User: The target is an alginate lyase 2 domain-containing protein from Pseudomonas.

Target sequence: MIDLGHWDLSIPEGDPVVVITSPRLVAGYSDQYFKPDGSSIRFWAPVSGTSTNLSDYPRTELREAYADGTPRNWKYTEGTATLSARMEVNQLPSVGAVIIGQIHAKDNPYPFLKLSYRMDRGVGYLDVTLRRKPSDASSPVVLTYKSMPLDTAFDYSFKVSPNGRLDVEVAGLQYSTTINTAWAKKAFYFKAGNYIPDNQGPATEGGRVTVHALQVGHQAK

Starting minibinder: NRRERRRRLQELRDRAMDEFYDLFDEEGKKLASSDDVSDSDYEDFEDAYDKVYFKLLREFSKEFNRL

Advisor: The structures and effects on binding discussed here are a model's predictions, presumably reasonable guesses but not measurements.

User: What does E46P do in the binder's second helix?

Advisor: Predicted affinity falls sharply, so the starting sequence remains the working design. Glu46 forms a salt bridge with the target's Lys114, hydrogen-bonds to its His104 and rests against its Tyr195. With proline, no reliable binding arrangement emerges. Proline removes the carboxylate and tends to disrupt helices, and either could account for the loss.

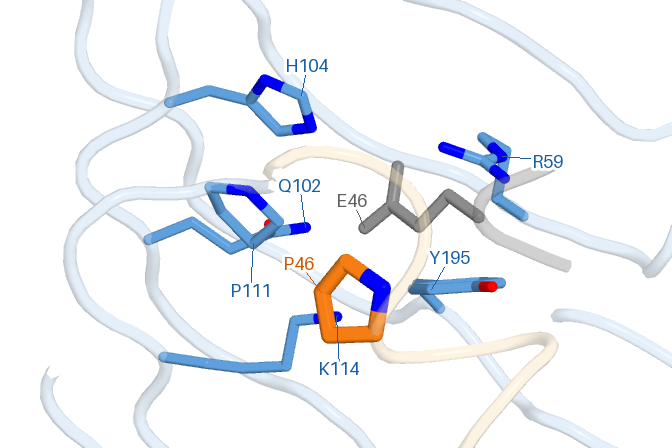
E46P overlaid on the earlier pose, with the old side chain gray, the new one orange, and target residues including His104, Lys114 and Tyr195 blue. Here and below, any dashes link polar atoms that lie close in one sampled model; the text counts only contacts that most of the models share.

User: What about Y53D, further along that helix?

Advisor: This variant ranks far lower. Tyr53 only grazes the target's Thr129 and Val141, yet with aspartate the binder's placement becomes uncertain. Such light contacts do not explain so large an effect, though aspartate's poor fit in helices may contribute.

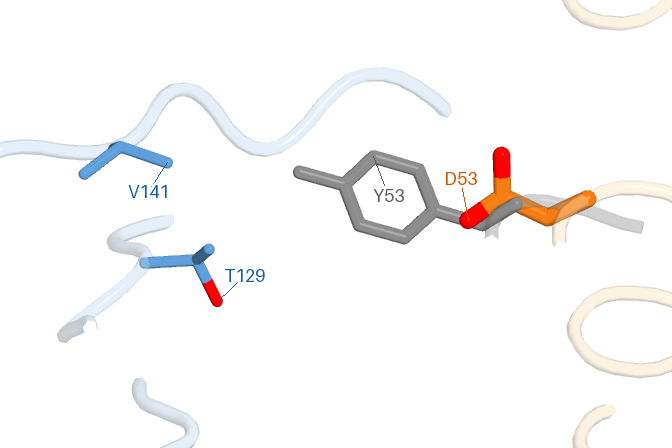
Y53D beside target residues Thr129 and Val141.

User: How does D50W fare?

Advisor: The predicted effect is strongly negative. Asp50, in the second helix, lies against the target's Ile99 and Tyr195, hydrogen-bonds to that tyrosine and forms a salt bridge with target Lys114. The tryptophan variant has no dependable docking position. A bulky, neutral ring probably suits this site poorly because it cannot pair with the lysine's charge.

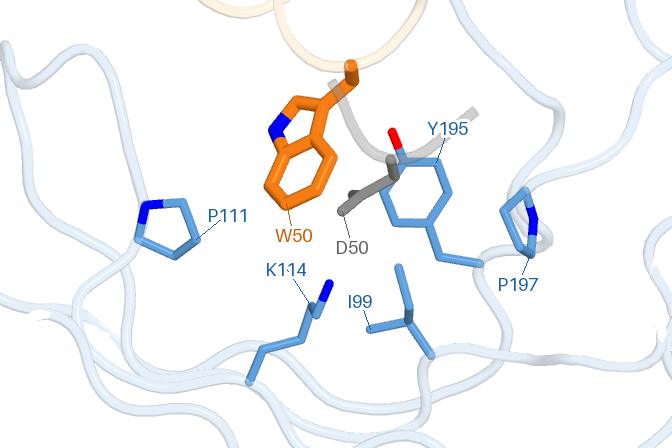
D50W among target residues including Ile99, Lys114 and Tyr195.

User: And L31V, in the first helix?

Advisor: It ranks far below the working design. Leu31 makes only glancing contact with the target's Pro109, which does little to explain why the valine variant cannot be placed reliably. Valine is shorter and branches near the backbone, so it might disturb the binder's own fold.

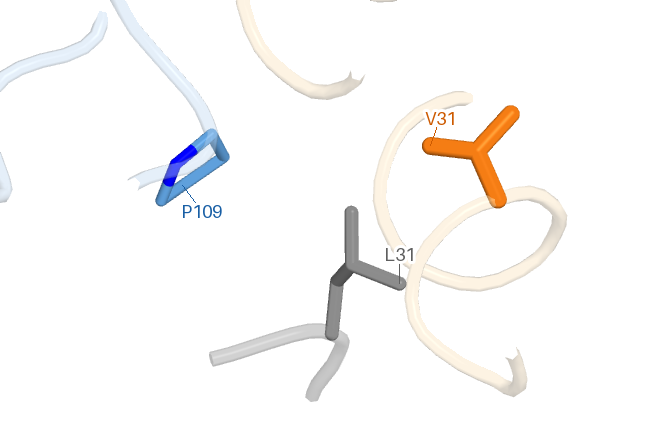
L31V overlaid on the earlier pose, near target Pro109.

User: What happens with D25F?

Advisor: Predicted affinity falls steeply. From the first helix, Asp25 hydrogen-bonds to the backbone of target Ala137. Phenylalanine has no side-chain group to make that bond, and the variant finds no convincing fit. This target loop seems to favor a small polar partner here.

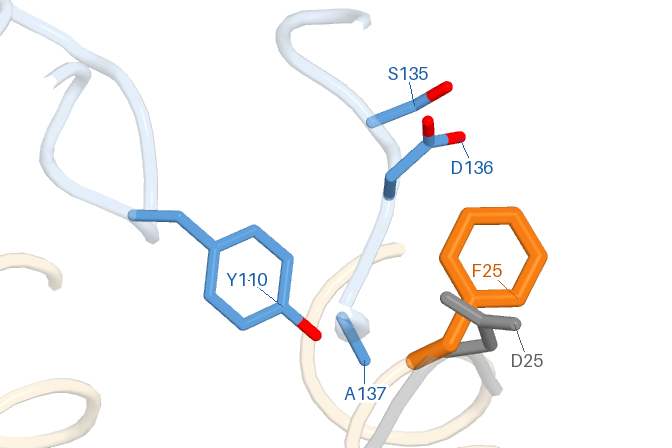
D25F overlaid on the earlier pose, with target Tyr110, Ser135, Asp136 and Ala137.

User: What does D44A do?

Advisor: The predicted effect is positive, and this variant becomes the working design. Asp44, in the second helix, sits close to the target's Asp56, putting two negative charges together. Alanine just brushes target Ser55. The gain plausibly comes from removing that repulsion, perhaps helped by alanine's preference for helices.

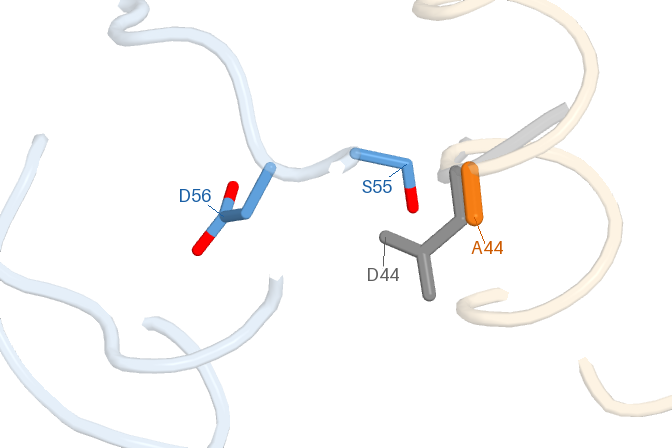
D44A next to target Ser55 and Asp56.

User: How about Y49L on that background?

Advisor: The variant ranks much lower, so Tyr49 stays. Its ring reaches from the second helix to the target's Tyr110 and Ala137, and its hydroxyl bonds to the Ala137 backbone. With leucine, the bound arrangement is uncertain, suggesting that hydrophobic character alone is not enough.

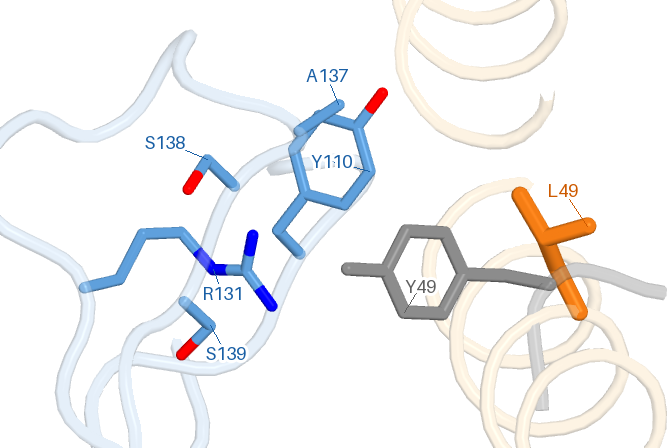
Y49L overlaid on the earlier pose, with target residues including Tyr110, Arg131 and Ala137.

User: What if the new alanine becomes isoleucine, A44I?

Advisor: Predicted affinity falls, and Ala44 is kept. Isoleucine skims target Asp56 as well as Ser55 without forming a substantial contact, while binder Glu46 stops resting against target Tyr195. With alanine ahead of both aspartate and isoleucine, this position appears to prefer a small, neutral, helix-friendly residue.

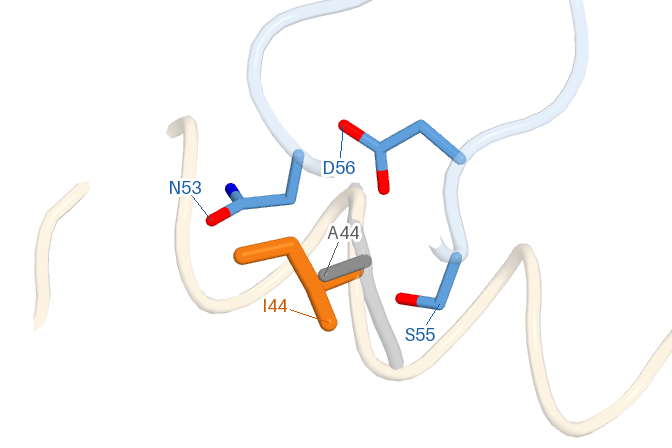
A44I near target Asn53, Ser55 and Asp56.

User: What is the effect of D50Y?

Advisor: It ranks far lower. Tyrosine still lies against the target's Ile99 and Tyr195 and also meets its Lys114, but the salt bridge and hydrogen bond are gone. Elsewhere, binder Glu43 and Asp47 gain hydrogen bonds to target Thr52 and Ser55, while binder Glu46 and Phe54 lose packing against target Tyr195 and Ser116, respectively. As with tryptophan, the likely lesson is that aromatic bulk cannot replace this carboxylate.

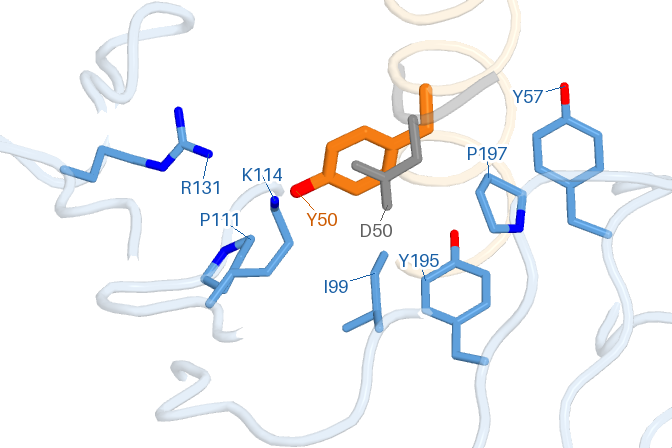
D50Y among target residues including Ile99, Lys114 and Tyr195.

User: And F45L?

Advisor: Predicted affinity rises, and F45L joins D44A in the working design. Phe45, in the second helix, leans on the target's Pro109 and Tyr110, whereas leucine keeps only Tyr110. Binder Phe24 now also settles against that tyrosine, and binder Glu46 trades its packing on target Tyr195 for His104 and Pro111. The smaller side chain may let its neighbors seat better around this loop.

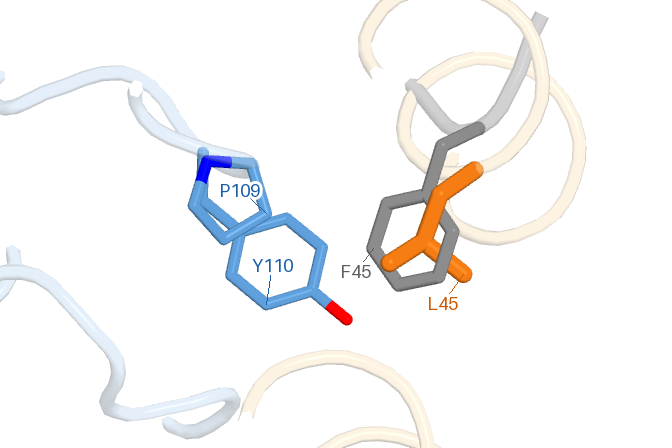
F45L beside target Pro109 and Tyr110.

User: What does L67V do at the binder's C-terminus?

Advisor: The predicted effect is neutral, and the working design keeps Leu67. Neither side chain makes a lasting contact with the target, which fits the lack of change.

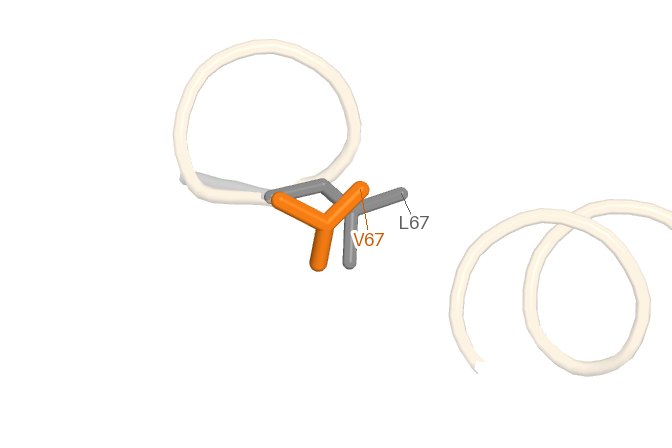
L67V, with no target residue close enough to be drawn.

User: How does Y49F compare?

Advisor: Predicted affinity falls a long way. In the current working design, Tyr49 hydrogen-bonds to both target Arg131 and the Ala137 backbone, while nestling against Ala137 and Tyr110. Phenylalanine keeps the ring, yet the variant has no trustworthy placement. Since only the hydroxyl is removed, its hydrogen bonds look central to this position.

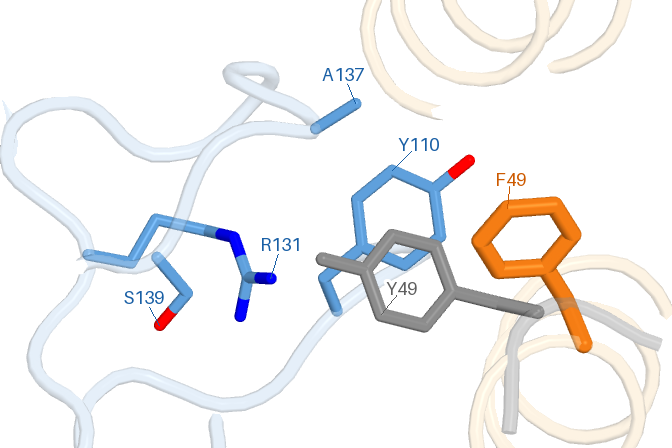
Y49F overlaid on the earlier pose, with target Tyr110, Arg131, Ala137 and Ser139.

User: What about N65A, near the end of the second helix?

Advisor: This variant ranks higher and becomes the working design. Asparagine and alanine both sit against the target's Arg121, and a salt bridge appears far away between binder Glu43 and target Arg59. The local contacts do not explain the gain, although alanine may steady the helix.

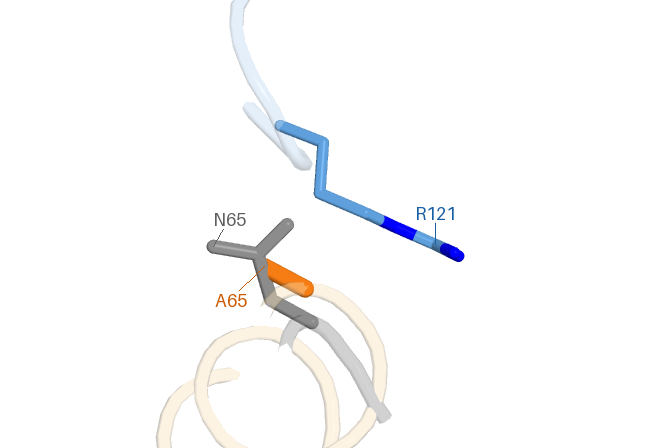
N65A beside target Arg121.

User: With F45L and N65A in place, what does Y49L do now?

Advisor: The predicted effect is again strongly negative. This time leucine has a defined contact with target Tyr110, but it loses both the packing and the hydrogen bond to target Ala137. Binder Phe24 also loses its packing on Tyr110, and binder Glu43 its salt bridge. New contacts from binder Ser40 and Asp47 evidently do not compensate. Every replacement tried for Tyr49 points toward a need for its hydroxyl.

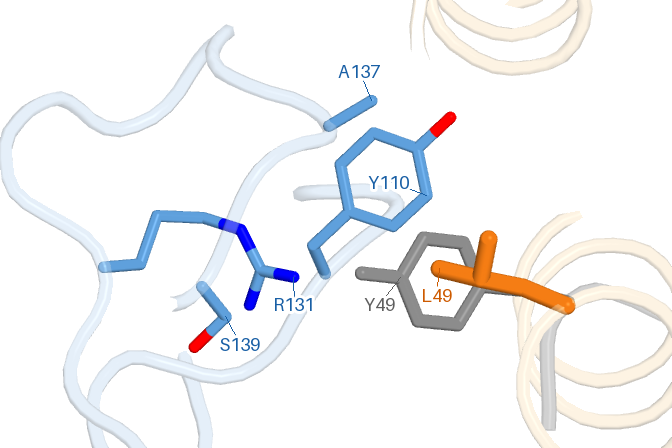
Y49L with target Tyr110, Arg131, Ala137 and Ser139.

User: What happens with R58N?

Advisor: Predicted affinity is essentially unchanged, so Arg58 stays. This second-helix arginine hydrogen-bonds to the backbone of target Ser94 and lies along Ser94 and Val95. Asparagine retains only the Val95 contact. Meanwhile, binder Phe64 gains contact with target Arg121, and binder Glu43 loses its bridge to target Arg59. Either these changes offset each other or the arginine's hydrogen bond may count for little.

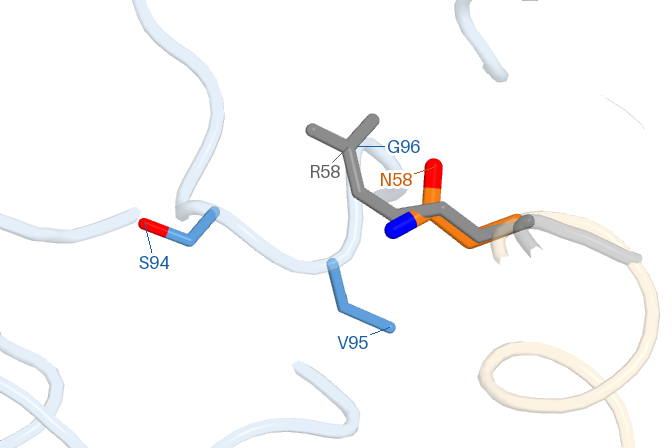
R58N near target Ser94, Val95 and Gly96.

User: And K55R?

Advisor: It ranks higher and is carried into the working design. Lys55, in the second helix, scarcely reaches target Val95, whereas arginine forms a salt bridge with target Asp198. The charge is the same, so arginine's longer reach and broader tip probably make the difference. Other contacts shift too. Binder Glu46 gains a salt bridge to target Arg59 as Glu43 loses its own, and adds a backbone hydrogen bond with target Tyr195. Binder Asp47 and Lys51 stop packing against target Tyr57, and Lys51 now meets target Asn199.

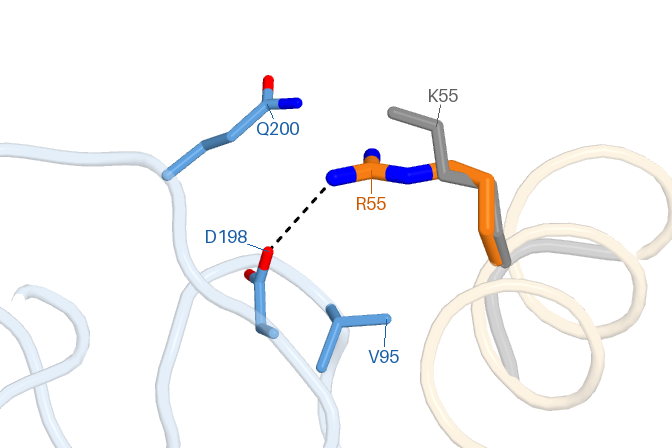
K55R with target Val95, Asp198 and Gln200.

User: What does A48E do?

Advisor: The predicted effect is negative, so Ala48 remains. This second-helix alanine has no consistent target contact, and glutamate adds a hydrogen bond to target Tyr57. However, binder Glu46 loses its new links to target Arg59 and Tyr195. Binder Asp47 also swaps its hydrogen bond with target Ser55 for one to the Tyr57 backbone and ends up near the like-charged target Asp56. The added bond seems to come at the expense of a better polar network.

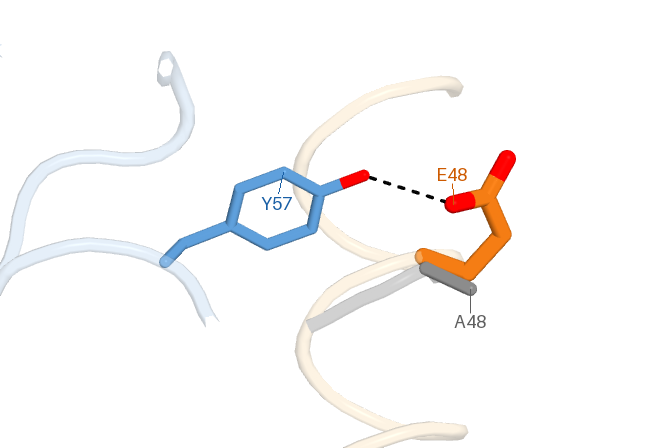
A48E beside target Tyr57.

User: Which design comes out best overall?

Advisor: The one carrying D44A, F45L, K55R and N65A ranks far higher than the start, and its interface is predicted with confidence.

Final sequence: NRRERRRRLQELRDRAMDEFYDLFDEEGKKLASSDDVSDSDYEALEDAYDKVYFRLLREFSKEFARL

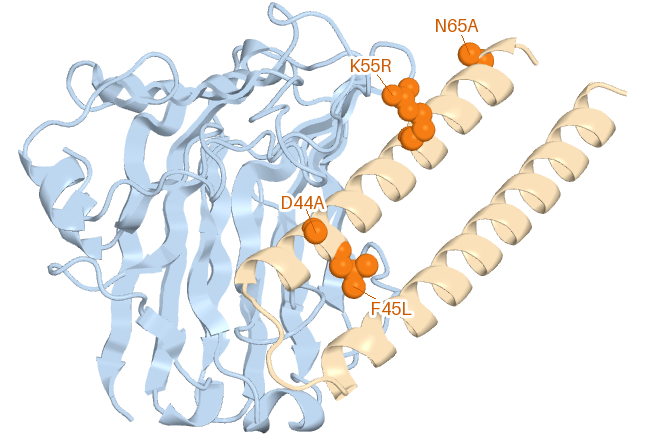
The whole final complex, with the target pale blue, the binder pale orange and the side chains changed by D44A, F45L, K55R and N65A as orange spheres.

User: What does this target want from a binder?

Advisor: The predictions favor an acidic center on the second helix. Binder Glu46, Asp47 and Asp50 engage the target's Arg59 and Lys114, with hydrogen bonds to its His104 and Tyr195. They also favor Tyr49, hydroxyl included, and Asp25 as partners for the backbone of target Ala137. Binder Tyr21, Phe24 and Tyr42 cover target loops, and Phe54 covers the target's Ala97, Ile99 and Pro197, though no edit tests these four.

Around that center, the preferred binder residues are alanine at 44 and 65, leucine at 45 against target Tyr110, and arginine at 55 to reach target Asp198. Positions 58 and 67 tolerate the edits tried.

The predictions argue against an acid at binder position 44 beside target Asp56, isoleucine there, proline at 46, glutamate at 48, and aromatic rings in place of Asp25 or Asp50. They also favor keeping the binder's Leu31 and Tyr53, even though both touch the target only lightly.